The target was a DUF3876 domain-containing protein from Paraburkholderia.

Target sequence: MAVCAIATAVALSGCGQRDGEQFLGKWENAKRKETVEITKNGDSFLVADTHPNFAFGGLQTDKIPATYQSGVLQVATGFGTMNIGYDKAHDLLLMPTMGGTAELTRVK

Starting minibinder sequence: QKKKKEAEDNKDFQEVLKKAFKELKQEAKKKSDGEEYLKILKIIEEYSEGGDMTFLQYYAYLAKLIPELKKSQ

Predicted structure:
Amino acid sequence: MAVCAIATAVALSGCGQRDGEQFLGKWENAKRKETVEITKNGDSFLVADTHPNFAFGGLQTDKIPATYQSGVLQVATGFGTMNIGYDKAHDLLLMPTMGGTAELTRVK
Amino acid sequence: QKKKKEAEDNKDFQEVLKKAFKELKQEAKKKSDGEEYLKILKIIEEYSEGGDMTFLQYYAYLAKLIPELKKSQ
């Protein structure tokens, strides 16, 4: 299973500067070879995480809906809830990792 | 306050993911074609122990592999 998938989504910003707008856009961590694109669809957000597929090679894009709550994006799953954060002082996306937190910078 | 709850959610999520992964390895040991799955799981485990794997990435692997290994057919 070697799948090279690049998901590009054009965000339709209908809410102006509303709750969760700080998460919108494209984010990257070059050291991790990871790109996260966050778009808004109605009252939800879609998080698209593109990264190397460590098991099978190539790139893998995983998309999951999220809801803005009090400064974070919450992702509800069958395993519970994970929270994606934002560092306002440095304009960084904070993705939880198995070893802590990955910081991603906004792509222009 | 809110940051404490958010960190507790993430810690709980991580623990559930790790538990699910251990259970998946046990299921793979039971299957006749389980050795191929165990090789895949070892690769995933090595990358996750390095701390570079996001929760979303780890979750995506589990969401794909759990149904494949839980099928009794």

All structures and binding outcomes described here were predicted from models of the target–binder complex, and none was measured.

## Trial 1: positions 53 and 56

One would expect the M53V/L56H variant to bind the target more weakly than its parent, the best design so far and here the starting minibinder. V53, in a binder loop, kept its backbone hydrogen bond to target M98 and added contact with target F54. In helix 3, H56 exchanged contact with target D49 for a hydrogen bond to target D62. Placing a polar ring against the target's hydrophobic I64 and M82 may have cost more than that bond returned.

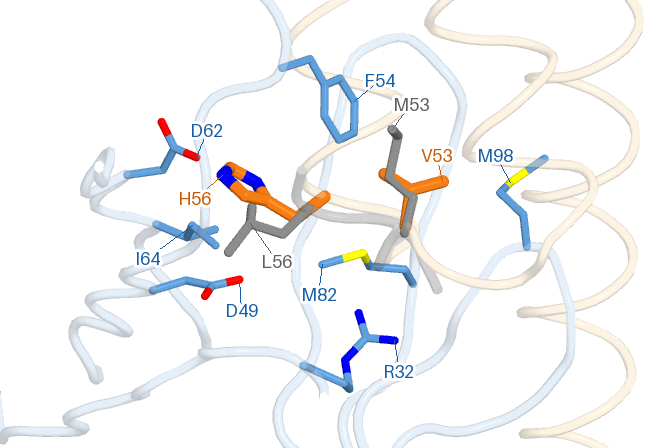
L56H and M53V near target F54, D62, I64 and M82, with old side chains in gray, new ones in orange and target residues in blue. Here and below, any dashes link polar atoms that lie close in one sampled model; only those that persist from model to model count as bonds in the text.

## Trial 2: positions 53 and 68

Binding under M53I and E68I was predicted to be roughly preserved, and the parent was retained. I53 lay against target F54 but lost the backbone bond to target M98, while position 68, in helix 3, made no lasting target contact with either side chain. The loop's backbone bond therefore seemed dispensable.

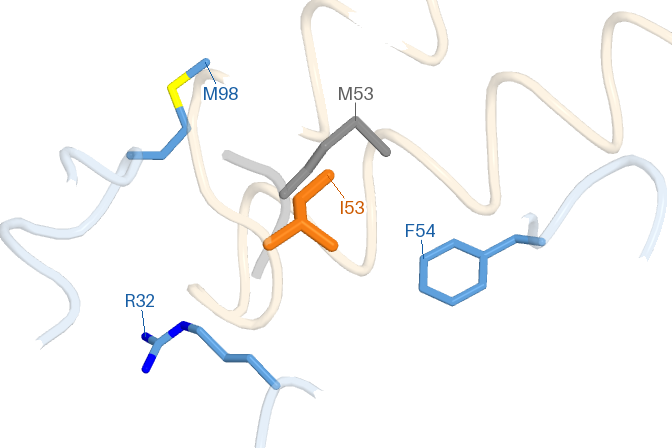
M53I beside target R32, F54 and M98.

## Trial 3: positions 13 and 55

Judged against the parent, F13Y with F55Y conferred diminished predicted binding. Both rings kept their partners: residue 13, in helix 1, covered target T77 and F79 through M82, and residue 55, in helix 3, met target M82 and P96 through M98. Y13 even added a hydrogen bond to target T77. The contacts did not explain the decline, although hydroxyl groups can be costly to bury.

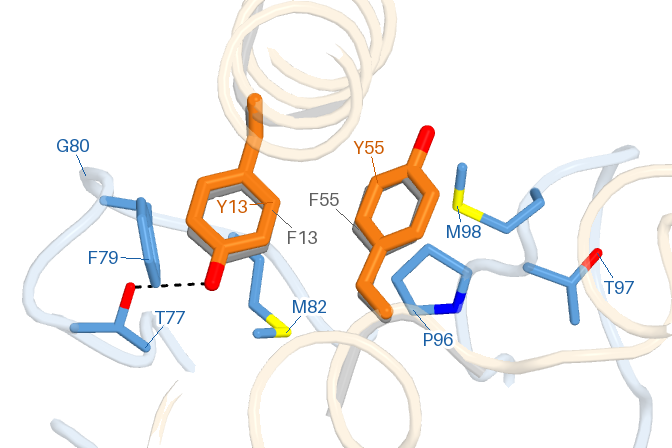
F13Y and F55Y with target T77, F79, M82, P96 and M98.

## Trial 4: positions 6 and 9

The E6A/D9E variant was expected to bind more tightly than the parent, and it became the new parent. In helix 1, A6 gave up contact with target V72 but kept its backbone bond and side-chain contact with target N83. E9, one methylene longer than aspartate, retained a hydrogen bond to target N83, formed another to target Q74 and rested against target T81. Its greater reach and alanine's preference for helices could both have contributed.

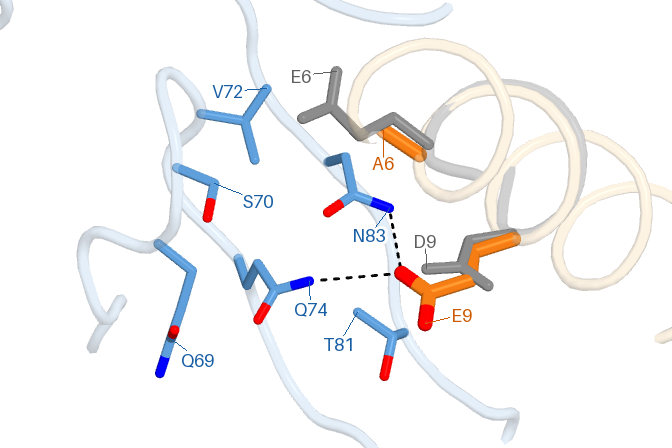
E6A and D9E facing target V72, Q74, T81 and N83.

## Trial 5: positions 10 and 57

Under N10F and Q57Y, predicted binding was severely impaired. In the parent, N10 of helix 1 hydrogen-bonded to target N83, including its backbone, and touched target P96, while Q57 of helix 3 lay against target H51. The variant could not be placed reliably on the target, so its contacts were unknown. Either aromatic ring may have fitted poorly where a smaller amide had been.

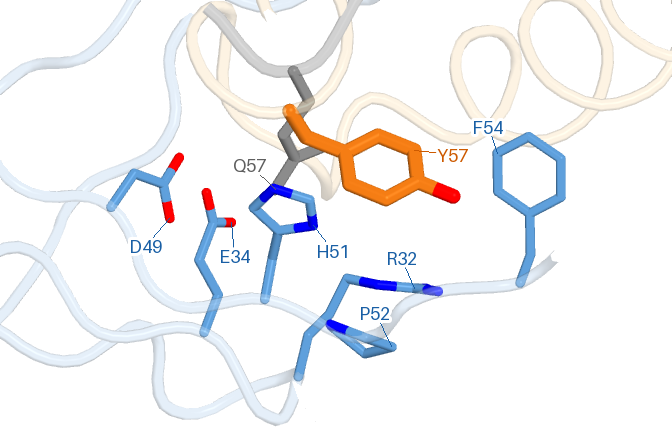
Q57Y near target E34, D49, H51 and F54.

## Trial 6: positions 13 and 47

Relative to the parent, F13A with Y47F reduced predicted binding. Of the broad patch that F13 had covered, alanine reached only target G80. F47, in helix 2, met target F54 just as the tyrosine had. The lost surface at position 13 was thus the likelier cause, though the mutations were not tested separately.

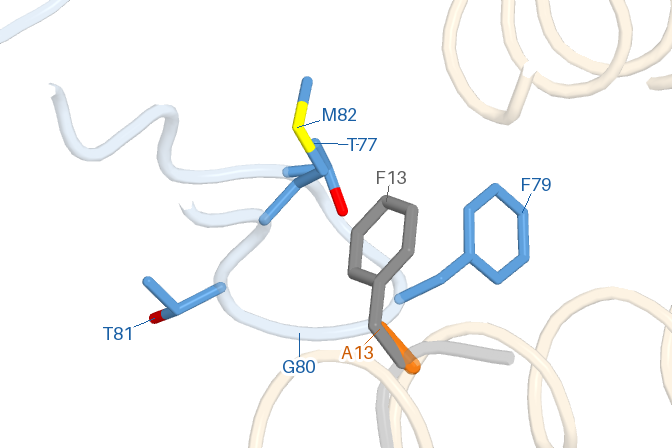
F13A over target T77, F79, G80, T81 and M82.

## Trial 7: positions 9 and 60

One would expect the E9P/A60M variant to bind about as tightly as the parent, which stayed in place. P9 lost the hydrogen bonds to target Q74 and N83 and only grazed the surface. M60, in helix 3, kept alanine's contact with target D62 and extended to target I64. A loss and a gain may have cancelled, or the E9 bonds may have mattered little.

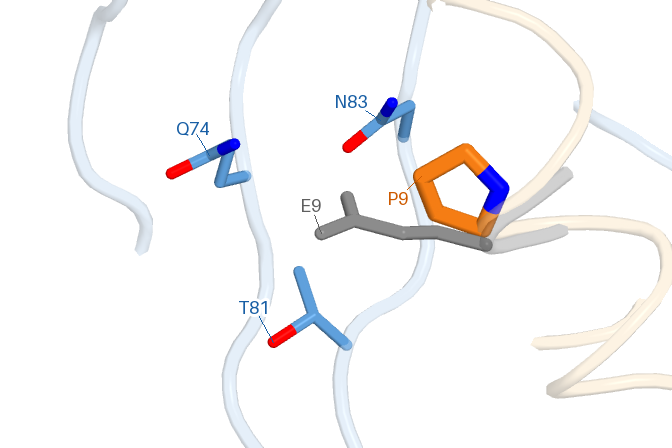
E9P beside target Q74, T81 and N83.

## Trial 8: positions 48 and 55

Binding under S48A and F55L was predicted to be improved, and both mutations were carried forward. Residue 48, in helix 2, only brushed target M98 before and after. L55 relinquished target M98 but still met target M82, P96 and T97 and kept the backbone bond to P96. Binder Q57 gained a hydrogen bond to target D49, while the loop lost backbone bonds to target T97 and M98. Leucine may have fitted more comfortably than a ring, or alanine may have steadied its helix.

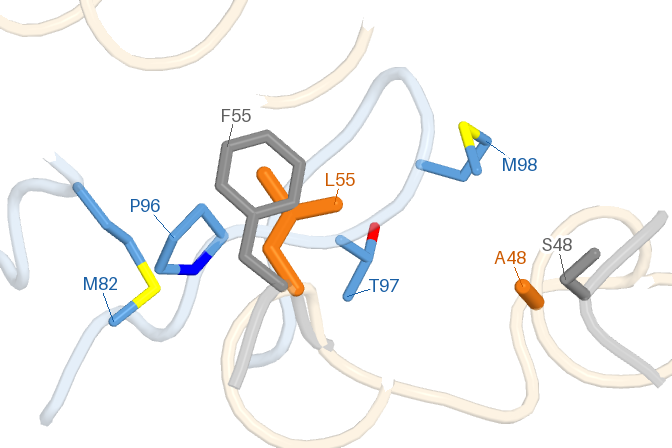
F55L and S48A near target M82, P96, T97 and M98.

## Trial 9: positions 6 and 53

Judged against the new parent, A6G with M53L conferred greatly diminished predicted binding. L53 touched target F54 as methionine had. G6, however, lost both the backbone bond and the packing with target N83, and binder E9 left target T81. Glycine favors helices far less than alanine or glutamate, so a loosening of helix 1 was a plausible cause.

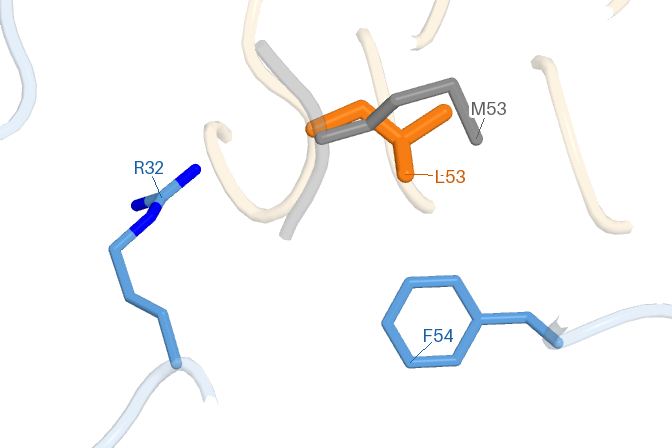
M53L beside target R32 and F54.

## Trial 10: positions 51 and 66

The G51S/I66P variant was expected to bind more weakly than the parent. The loop residue G51 had made a backbone hydrogen bond to target R32, which S51 scarcely reached, and P66 lost the isoleucine's contact with target F79. New bonds from binder D52 to target T97 and G99 did not compensate. The loop may have needed glycine's flexibility, and proline may have distorted helix 3.

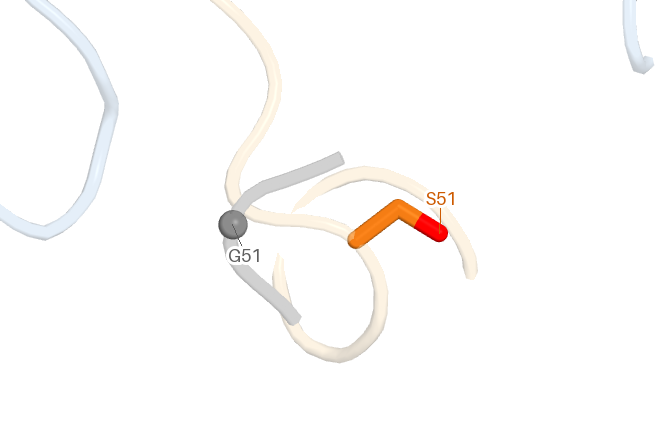
G51S, with no target residue near enough to be drawn.

## Trial 11: positions 10 and 51

Under N10W and G51W, predicted binding was strongly impaired. W10 kept the asparagine's contacts with target N83 and P96, including the bond to the N83 backbone, but binder A6 lost its hold on N83 and binder E9 left target T81. W51, like serine, forfeited the bond to target R32. The bulky rings may have displaced both the start of helix 1 and the loop.

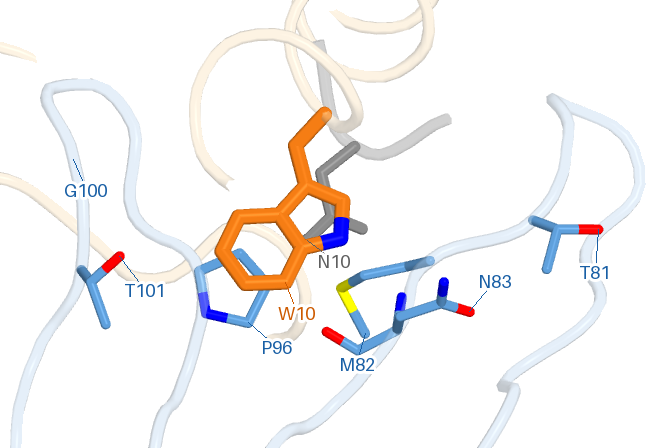
N10W among target T81, M82, N83 and P96.

## Trial 12: positions 10 and 13

Compared with the parent, N10L with F13S lowered predicted binding sharply. L10 touched target P96 and G100 but could not reproduce the side-chain hydrogen bond to the target N83 backbone. S13 bonded to the backbone of target T81 while surrendering the phenyl ring's packing. Binder A6 and E9 again lost contacts, suggesting that helix 1 had been deprived of both polar and hydrophobic anchorage.

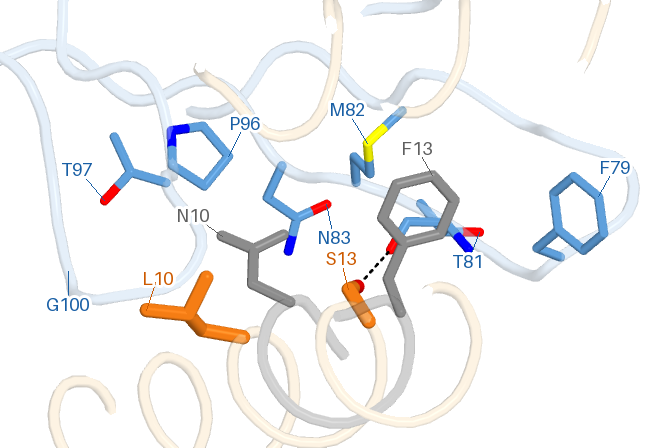
F13S and N10L near target F79, T81, N83, P96 and G100.

## Trial 13: positions 13 and 56

One would expect the F13R/L56M variant to bind less tightly than the parent. R13 formed hydrogen bonds to the backbone of target F79 and T81 but no longer lay against T77 or F79. M56 kept target I64 while shifting from target M82 and M95 toward V47, D49, D62 and K63. As with tyrosine and serine, new hydrogen bonds at position 13 brought no net gain, consistent with a preference for a nonpolar ring.

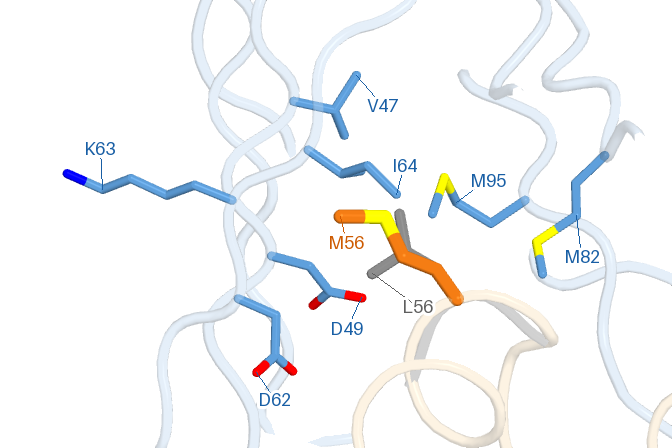
L56M among target V47, D49, D62, I64, M82 and M95.

## Trial 14: positions 10 and 56

Binding under N10H and L56M was predicted to be impaired. H10 preserved the bond to the target N83 backbone and added contact with target M82. This time M56 retained all of leucine's partners and also reached target V47, D49 and D62. Yet binder A6 and E9 lost contacts, as they had with tryptophan and leucine at position 10, which suggested that replacing the compact asparagine disturbed the seating of helix 1.

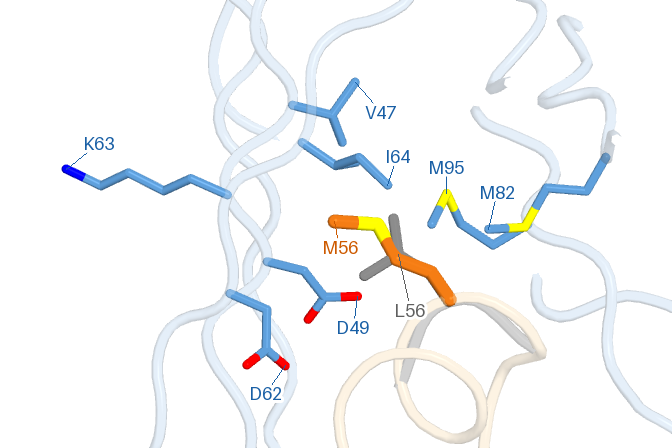
L56M with target V47, D49, I64, M82 and M95.

## Trial 15: positions 56 and 59

Judged against the parent, L56V with Y59H conferred weaker predicted binding. The shorter V56 kept target I64 and M82 but exchanged target M95 for D49. H59 remained against target T77 and F79 but no longer reached I64, and binder Q57 lost its bond to target D49. The smaller side chains probably left the hydrophobic surface beneath helix 3 less well covered.

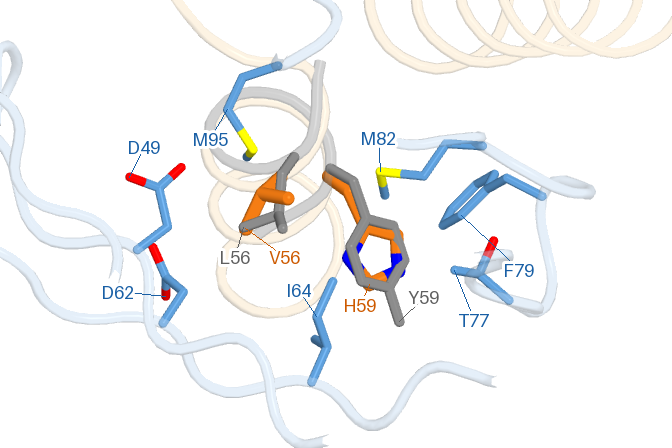
L56V and Y59H facing target I64, T77, F79, M82 and M95.

## Trial 16: positions 14 and 55

The Q14N/L55Y variant was expected to bind more weakly than the parent. In helix 1, N14 still touched target M98, but its hydrogen bond moved from the backbone of target G99 to that of M98. Y55 recovered contact with M98, and the loop's backbone bonds to target T97 and M98 returned, while binder Q57 lost its bond to target D49. This largely reversed the contact changes of trial 8 and was consistent with leucine suiting position 55 better than an aromatic residue.

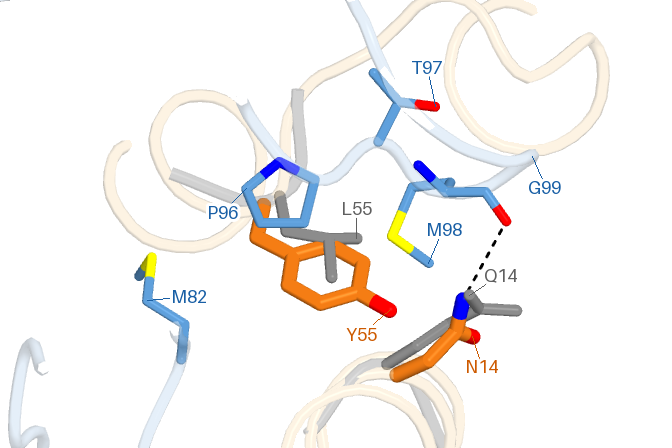
L55Y and Q14N near target M82, P96, T97, M98 and G99.

## Trial 17: positions 68 and 69

Under E68I and L69I, predicted binding was improved, and the variant became the parent. Neither position, late in helix 3, had a stable target contact before or after. Nearby, binder K64 formed a salt bridge with target D62, and binder I66 drew back from target F79. The effect was presumably indirect, perhaps a resettling of the helix. E68I had brought no gain alongside M53I, so its own contribution remained uncertain.

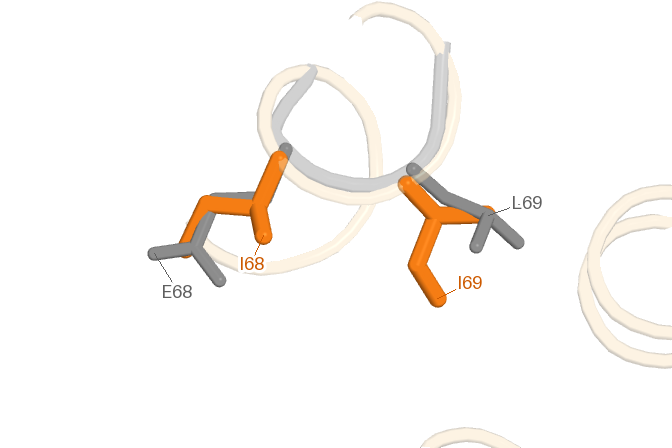
E68I and L69I, with no target residue close enough to be shown.

## Trial 18: positions 45 and 46

Relative to the updated parent, E45K with E46G diminished predicted binding. Both positions lay in helix 2 and made no sustained contact with the target in either design. Even so, binder A6 and E9 lost packing against target N83 and T81, respectively, and binder Q14 changed hydrogen-bond partners. The altered charge or the helix-weakening glycine may have disturbed the fold that positioned these residues.

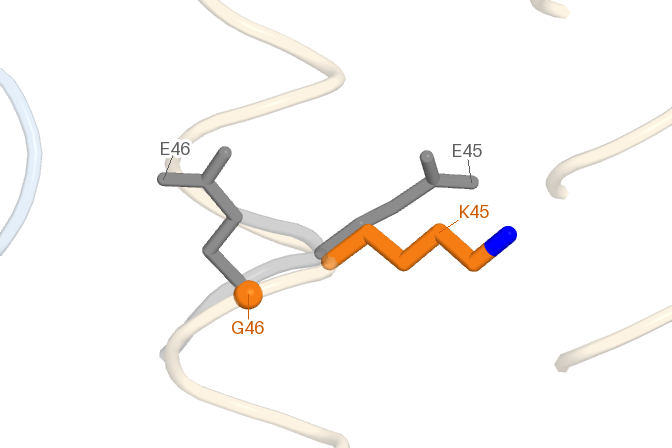
E45K and E46G, with no target residue within drawing range.

## Trial 19: positions 61 and 66

One would expect the Y61F/I66K variant to bind more weakly than the parent. In helix 3, Y61 had hydrogen-bonded to target N53 and the backbone of target F54. F61 lay against target H51, N53 and F54 but, lacking the hydroxyl, made neither bond. Residue 66 only skimmed target F79 in both designs. The missing hydroxyl was the more direct explanation, although an effect of the lysine could not be excluded.

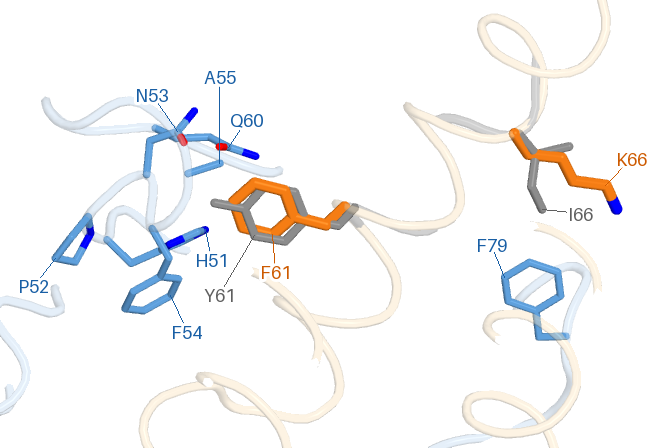
Y61F and I66K with target H51, N53, F54 and F79.

## The final design and the target's preferences

The best design was that of trial 17, carrying E6A, D9E, S48A, F55L, E68I and L69I. It was predicted to bind far better than the starting minibinder, and its interface was modelled with confidence.

Final sequence: QKKKKAAEENKDFQEVLKKAFKELKQEAKKKSDGEEYLKILKIIEEYAEGGDMTLLQYYAYLAKLIPIIKKSQ

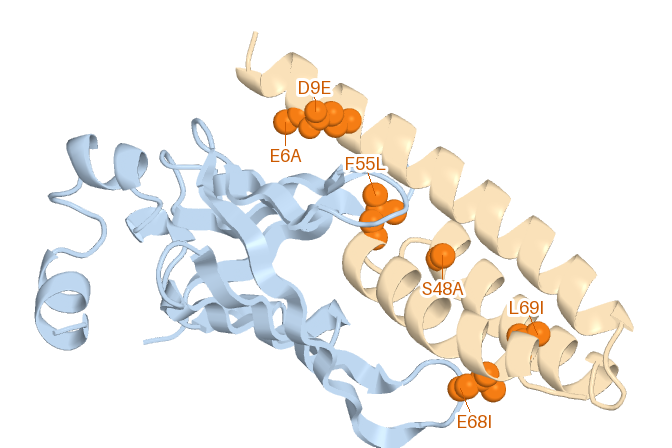
The whole final complex, with the target in pale blue, the binder in pale orange and side chains that differ from the start as orange spheres.

Because mutations were always tested in pairs, preferences at single positions remained inferences. The predictions favored hydrophobic coverage of the target's central surface: phenylalanine at binder position 13 over target T77 to M82, leucine at 55 against target P96 and T97, leucine at 56 against target I64, M82 and M95, and tyrosine at 59. Binder V16, L17, A20 and L62, never varied, also enclosed target F79.

Around this core, the predictions favored well-fitted polar contacts. Binder N10 bonded to the target N83 backbone, supported by a helix-forming alanine at 6, and glycine at 51 allowed the loop to bond to target R32. The binder's Y61 hydroxyl engaged target N53 and F54, Q57 engaged target E34 and D49, and K64 paired with target D62. Positions 9, 53 and 60 appeared more tolerant.

The predictions argued against bulkier residues at binder position 10, small or polar ones at 13, tyrosine at 55, and replacement of G51 or L56. They also disfavored variants with glycine at 6 or 46 or proline at 66, all within helices. Additional contacts or hydrogen bonds did not by themselves improve predicted binding, which appeared to depend more on close-fitting side chains presented by well-seated helices.